Researcher: The surface this antibody Fv covers on Halomonas acylphosphatase is mostly loops, rich in glycine, proline and arginine.

The target sequence is: MGQYCIRATVSGRVQGVGYRHAVRRQALESELTGYASNLANGDVEVVLCGNRERAERVADWLWQGPPPARVTQVELEEMAWCEYTAFTTD

The starting Fv is: VH: EVQLVESGGGLVQPGGSLRLSCAASGYTDSSLAIHWVRQAPGKGLEWVGMIQPSTGYKRFNPNFKDRFTISADTSKNTAYLQMNSLRAEDTAVYYCATEDGQYFAFAYWGQGTLVTVSS VL: DIQMTQSPSSLSASVGDRVTITCKSSQSLTLEDDGYNLLAWYQQKPGKAPKLLIYWADKLESGVPSRFSGSGSGTDFTLTISSLQPEDFATYYCQQTYSYVETFGQGTKVEIK

Co-folded model of the target and the binder:
């Protein structure tokens, strides 16, 4: 039972490369909820909620991304617990 | 215009070491990756690995783990391939290549540098 | 690792012939969201570095003659030269960039008949 949330802002070549779907797959495999969303400035915003160790492992993976991605920055911010029912992409 | 120039090839004895360099110029996107690809005489292309110089993120062909390492020096716009414990089957032309920022394909290649491993 | 298999390994053809080379991958190369196929085709002449012809399975690189075309999706891909020219006698490679370990096909040598 985990009540931990982290927000990541991911920069680089991260839109149009399957990034959000790859994040969703990682999150679902780790039993996390939240979302991955394209931002207008070209970044991807990721919220990961659930077990702390699992959320932190997926957050570390954000630097890698799927093979076509070229990540240049991941800014992490711990946030207050938010209850999500699924992991969505937008 | 992106230009890549390999150097450091030559003749080396089995068990020896060699460091190849890939000098890059003309690219504007530091997120691009530099790849090493080799080709033994009369054979096909074999991907060795890659580095993203801006972050140090690397990927390797498992066939070369423990013997080859990839690094970069962004202050010199140069990537390196360190090859250790060389064998005769490592004889090849070694290319560096990089992606176009949009295509996920190797749009730019160097001329290659020949490594010969023999007694 | 994704295995890439080209067919044929070599072929002989005359100037003006239509040439077809196939490339099969051991798993799908299609990006789920975007539908792009992460397959490229290269031409290599003796003593030269490979030259990019086709990216995303069917997109022609700038400066490449229109007689070259690519097609296919998923696991099955084709490079076509619609009317072979003297300068097209070379070796052709497919490449996948879908996985973390990138791989090339073994090559197809196109020779003059």
């Amino acid at each position: 039972m985990g009540q931990y949330c982290i927000r990541a802002t991911v920069s680089g070549r991260v839109q149009g490369v399957g990034y959000r779907h790859a994040v969703r797959r990682q999150a679902l495999e780790s039993e996390l909820t939240g979302y991955a969303s394209n931002l207008a400035n070209g970044d991807v915003e990721v919220v990961l909620c659930g077990n702390r160790e699992r959320a932190e492992r997926v957050a570390d993976w954000l630097w890698q991304g799927p093979p076509p991605a070229r990540v240049t920055q991941v800014e992490l911010e711990e946030m207050a617990w938010c209850e999500y029912t699924a992991f969505t992409t937008d | 215009e992106v230009q890549l120039v390999e150097s450091g090839g030559g003749l080396v004895q089995p068990g020896g070491s060699l460091r190849l360099s890939c000098a890059a110029s003309g690219y504007t996107d530091s997120s691009l990756a530099i790849h090493w690809v080799r080709q033994a005489p009369g054979k096909g292309l074999e991907w060795v690995g890659m580095i993203q110089p801006s972050t140090g993120y690397k990927r390797f062909n498992p066939n070369f783990k423990d013997r080859f390492t990839i690094s970069a020096d962004t202050s010199k716009n140069t990537a390196y391939l360190q090859m250790n414990s060389l064998r005769a089957e490592d004889t090849a032309v070694y290319y560096c290549a990089t992606e176009d920022g949009q295509y996920f394909a190797f749009a730019y290649w160097g001329q290659g540098t020949l490594v010969t491993v023999s007694s | 690792d994704i295995q890439m298999t080209q067919s044929p390994s070599s072929l002989s053809a005359s100037v003006g012939d239509r040439v077809t080379i196939t490339c099969k991958s051991s798993q799908s190369l299609t990006l789920e969201d975007d539908g792009y196929n992460l397959l490229a085709w290269y031409q290599q002449k003796p003593g030269k570095a490979p030259k990019l012809l086709i990216y995303w399975a069917d997109k022609l690189e700038s400066g490449v003659p229109s007689r070259f075309s690519g097609s296919g999706s998923g696991t099955d891909f084709t490079l076509t030269i619609s009317s072979l020219q003297p300068e097209d006698f070379a070796t052709y490679y497919c490449q996948q960039t879908y996985s973390y370990v990138e791989t090339f096909g073994q090559g197809t040598k196109v020779e003059i008949k």

Modeller: Every structure and binding effect here is a computed prediction, not a laboratory measurement. Numbering runs sequentially along each chain. Binder residues are marked heavy or light, and unmarked ones belong to the target.

Researcher: Heavy Q52, in CDR-H2, rests against R70 and hydrogen-bonds to the V71 backbone. What does heavy Q52R do?

Modeller: It underperforms the starting design, our incumbent, by a wide margin in silico, and no reliable pose emerges. In this setting, the added positive charge may sit too near R70.

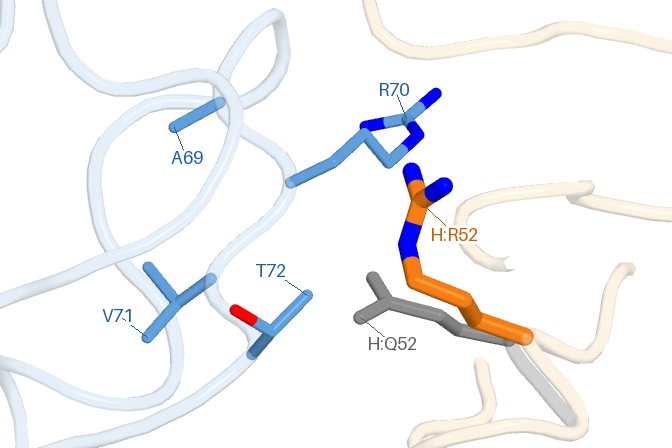
Heavy Q52R is shown near R70 and V71, with the old side chain gray, the new one orange and target residues blue. These views use one predicted model apiece and draw its polar contacts as dashes; some don't hold up in repeat predictions, and the text doesn't count them.

Researcher: What about heavy S31Q with heavy R59Y? The serine grazes R70 and T72, while the arginine lies near the like charge of R70.

Modeller: The pair underperforms badly in silico. With no dependable placement for the binder, neither swap can be singled out.

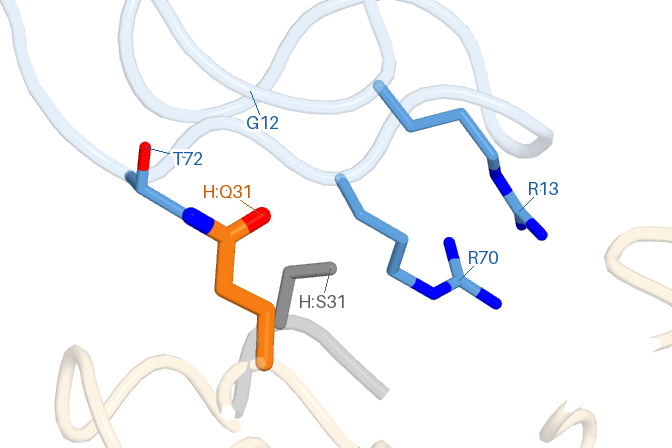
Heavy S31Q appears with target R70 and T72.

Researcher: In CDR-L1, light E32 forms a salt bridge with R25, and light D34 touches G16 and hydrogen-bonds to the G18 backbone. How do light E32D and D34A fare together?

Modeller: In silico they greatly underperform, leaving the pose uncertain. Aspartate has less reach than glutamate, and alanine has no side-chain hydrogen bond to offer, so either could be responsible.

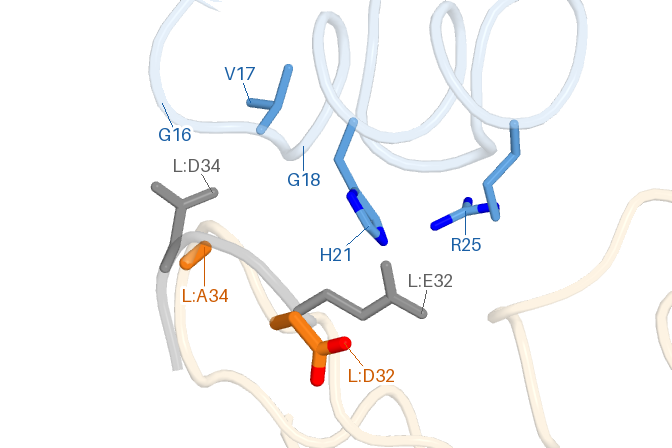
Light E32D and D34A are drawn with target G16, G18 and R25.

Researcher: Another variant combines heavy Q52N, at the glutamine contacting R70 and V71, with light Y98K, at a tyrosine that brushes P67.

Modeller: That underperforms in silico, and the starting design remains the incumbent. The pose is unresolved. The shorter amide might miss V71, or lysine might be unwelcome near the target's arginines.

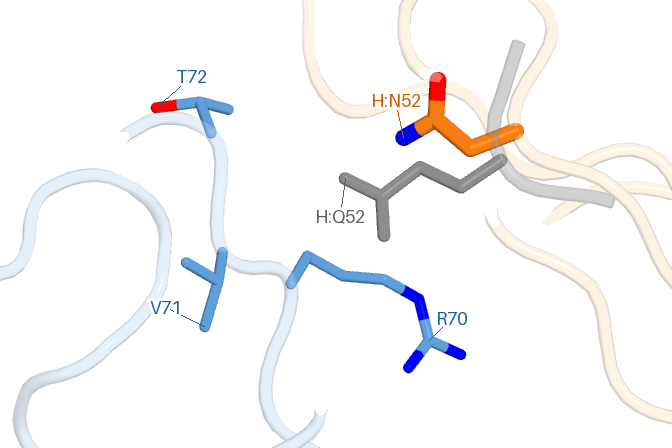
Heavy Q52N is shown with target R70, V71 and T72.

Researcher: Light T97, in CDR-L3, only skims P67. What happens with light T97D?

Modeller: It outperforms in silico and becomes the incumbent. The aspartate makes salt bridges and backbone hydrogen bonds with both R13 and R70, and pairing with those charges probably explains the gain.

The pose shifts too. Heavy S31 now meets T72, heavy T55 meets W63, and heavy R59 leans on R70. Heavy Q52 leaves R70, heavy E99 loses its salt bridge to R70, and heavy G101 loses its backbone hydrogen bond to R13.

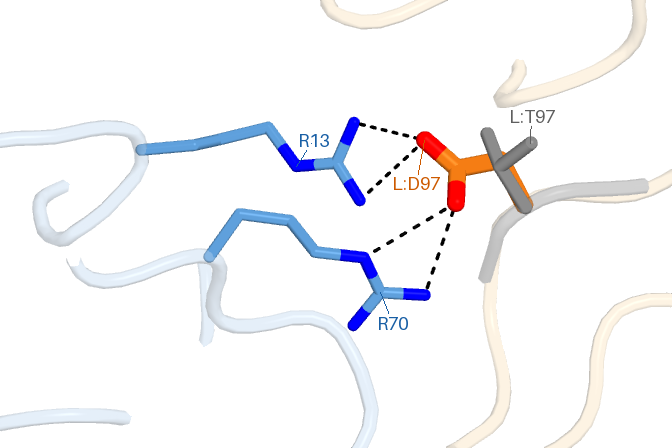
Light T97D appears with target R13 and R70.

Researcher: Light Y100 lies against Q64, P66 and P67, hydrogen-bonding to Q64 and the G65 backbone. How does light Y100L compare with the new incumbent?

Modeller: It underperforms severely in silico, without a trustworthy pose. Leucine is hydrophobic, but it lacks the hydroxyl and the flat ring that probably suits these prolines.

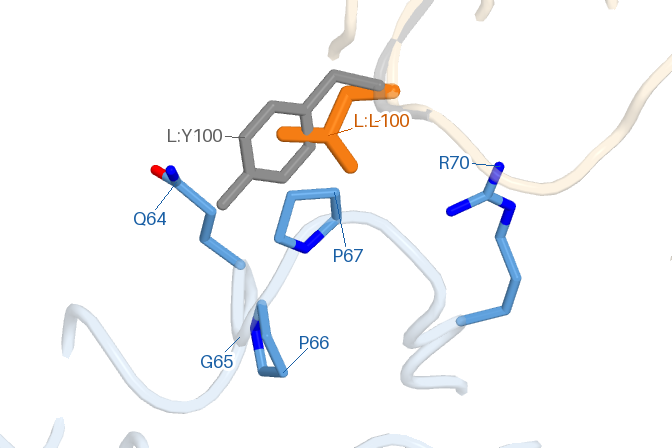
Light Y100L is drawn with target Q64, G65, P66 and P67.

Researcher: And light Y100S, replacing that same tyrosine?

Modeller: This variant also underperforms heavily in silico and cannot be placed reliably. Serine has a hydroxyl, but is presumably too short to reach G65 or cover the prolines.

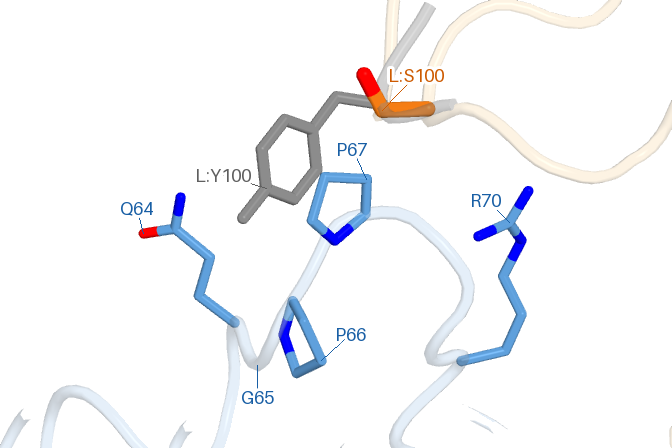
Light Y100S is shown with target Q64 through P67.

Researcher: Heavy Y103, in CDR-H3, makes glancing contact with R13. What comes of heavy Y103W?

Modeller: In silico, it underperforms the incumbent. Tryptophan touches R13 just as faintly, so the contacts don't explain the drop.

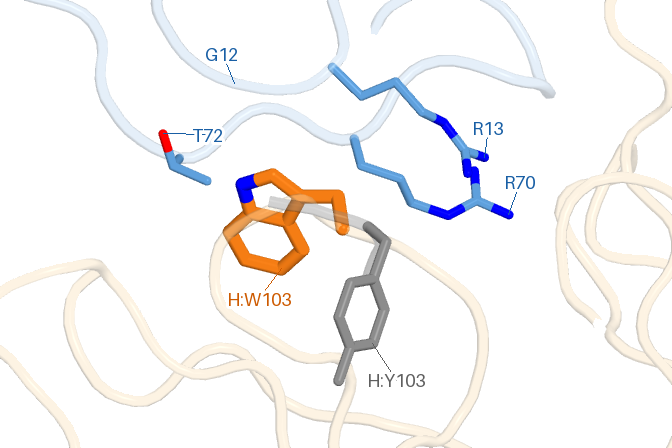
Heavy Y103W appears with target G12 and R13.

Researcher: In the incumbent, light L38 rests on R13 and light E102 forms a salt bridge with R70. Suppose we take light L38M with light E102M?

Modeller: Together they underperform by a large margin in silico, with no settled pose. Losing the charge that pairs with R70 is a plausible cause, though the leucine swap may contribute.

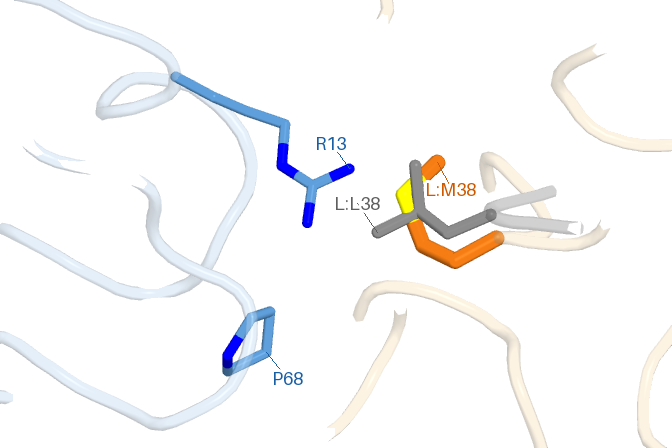
Light L38M is drawn with target R13 and P68.

Researcher: Light Y98 now sits against P68. What does light Y98L give?

Modeller: It gives a variant that sharply underperforms in silico. Its contacts are uncertain, but proline often stacks well on an aromatic ring, which leucine cannot supply.

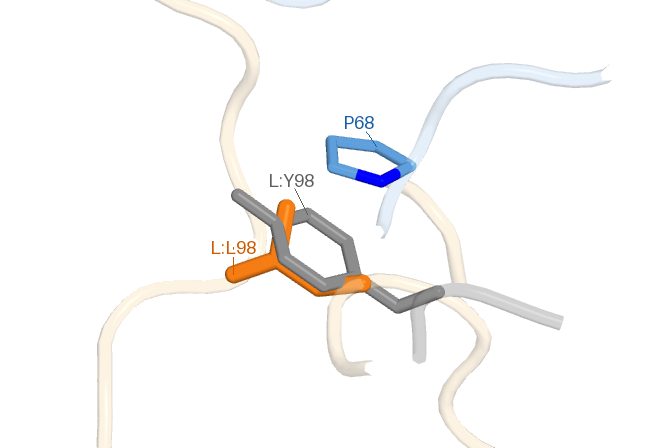
Light Y98L is shown beside target P68.

Researcher: Consider light D33N with light Y100V. The aspartate touches G16, and the tyrosine spans Q64 through P67.

Modeller: That combination greatly underperforms in silico and yields no credible pose. Losing the tyrosine could be enough, judging by its single swaps, so the asparagine's effect is unknown.

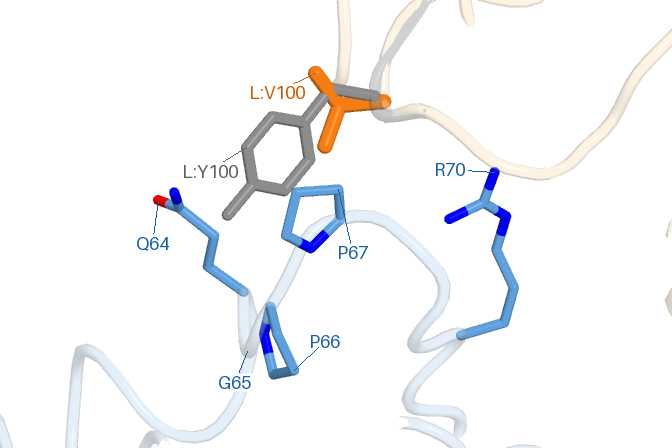
Light Y100V appears with target Q64 through P67.

Researcher: Light S99 has a backbone hydrogen bond with R70. What if light S99G accompanies light Y100A, at the tyrosine over the prolines?

Modeller: In silico the pair underperforms drastically, and its placement is unclear. Alanine removes the ring and glycine may loosen the loop, but their effects cannot be separated.

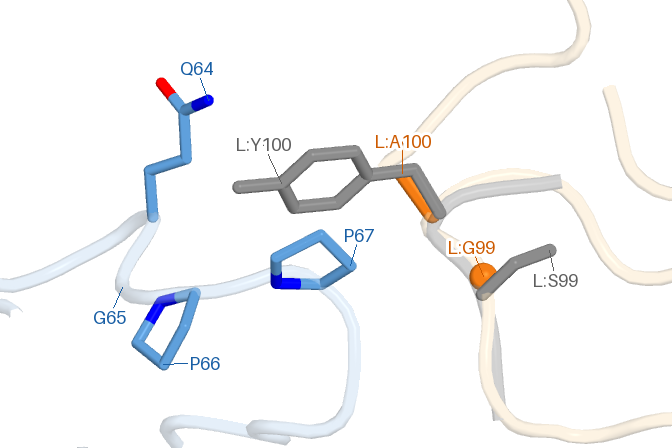
Light S99G and Y100A are drawn with target Q64 through P67.

Researcher: Heavy Q52 currently contacts W63, and heavy Y57 contacts Q64. How about heavy Q52R with heavy Y57F?

Modeller: The variant outperforms in silico, so both swaps join light T97D in the incumbent. Heavy R52 hydrogen-bonds to the V71 backbone and lies along V71 and T72, while heavy F57 covers W63 and Q64. Heavy R59 trades its packing against R70 for a hydrogen bond to the Q64 backbone, and light Y100 loses its hydrogen bond to Q64.

Heavy Q52R alone fares very poorly in the starting design, so context matters. The shifted pose, the phenylalanine or both may accommodate it here.

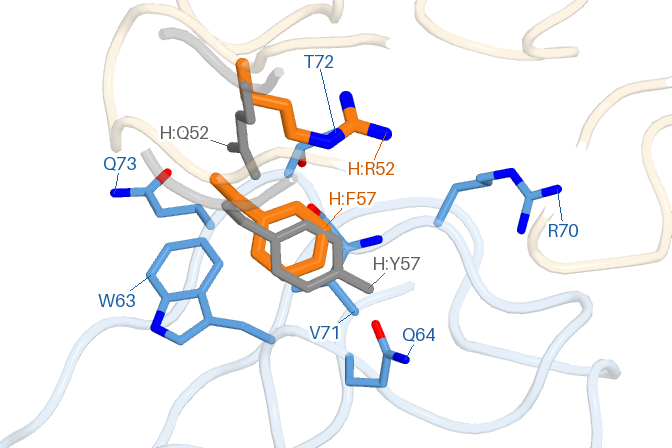
Heavy Q52R and Y57F are shown with target W63, Q64, V71 and T72.

Researcher: Heavy T55 sits against W63. What is the effect of heavy T55S?

Modeller: Serine outperforms threonine in silico and is carried forward. It still touches W63, and the contacts don't reveal why shedding a methyl group helps.

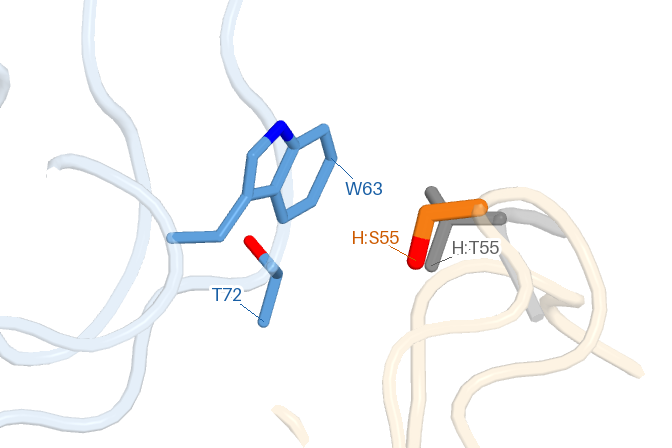
Heavy T55S appears with target W63 and T72.

Researcher: Take heavy S55D, at that serine on W63, with heavy L32G, at a leucine that just reaches T72.

Modeller: They underperform substantially in silico. The aspartate stays on W63, but the glycine has no stable target contact. Heavy R52 moves its packing from V71 and T72 to W63, heavy F57 loses W63, and light Y100 regains its hydrogen bond to Q64. A charge beside the tryptophan or a more flexible CDR-H1 could be unsettling this patch.

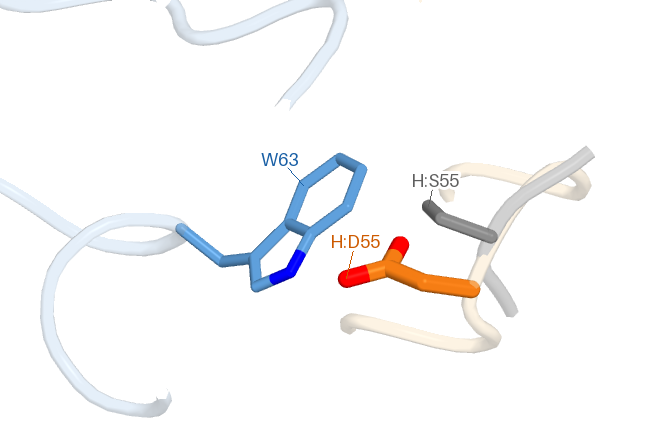
Heavy S55D is drawn beside target W63.

Researcher: Which design comes out best overall?

Modeller: The one carrying light T97D with heavy Q52R, T55S and Y57F. It far outperforms the start in silico, and its interface is predicted with confidence.

Its sequence is: VH: EVQLVESGGGLVQPGGSLRLSCAASGYTDSSLAIHWVRQAPGKGLEWVGMIRPSSGFKRFNPNFKDRFTISADTSKNTAYLQMNSLRAEDTAVYYCATEDGQYFAFAYWGQGTLVTVSS VL: DIQMTQSPSSLSASVGDRVTITCKSSQSLTLEDDGYNLLAWYQQKPGKAPKLLIYWADKLESGVPSRFSGSGSGTDFTLTISSLQPEDFATYYCQQDYSYVETFGQGTKVEIK

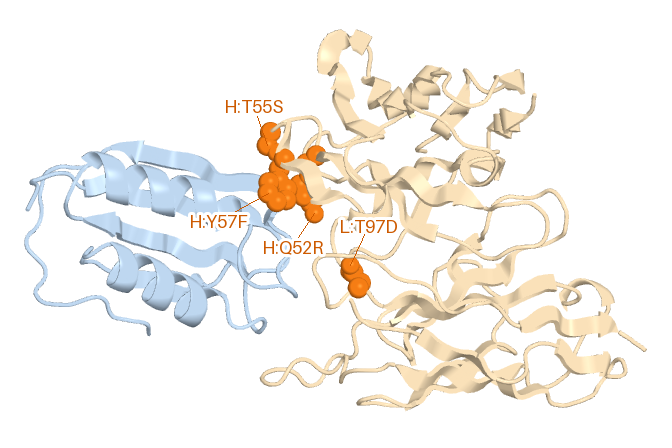
The whole final complex shows the target in pale blue, the binder in pale orange and the changed side chains as orange spheres.

Researcher: So what does this target want from a binder?

Modeller: The predictions favor acidic side chains facing its arginines: light D97 pairs with R13 and R70, and light E102 with R70, though only the aspartate's benefit is isolated. They favor tyrosines over the prolines, with light Y98 on P68 and light Y100 on P66 and P67, where it also reaches the G65 backbone.

Around W63, Q64, V71 and T72, they favor a small serine at heavy 55, plus heavy R52 and F57 as a pair in a design carrying light D97. Heavy F104 adds aromatic packing against R13 and R70, though no variant probes it.

They argue against replacing those light-chain tyrosines with nonaromatic residues, enlarging heavy Y103 to tryptophan, or introducing heavy R52 alone. Less certainly, since the evidence comes from paired swaps, they discourage an acid at heavy 55 and removing the charge at light 102.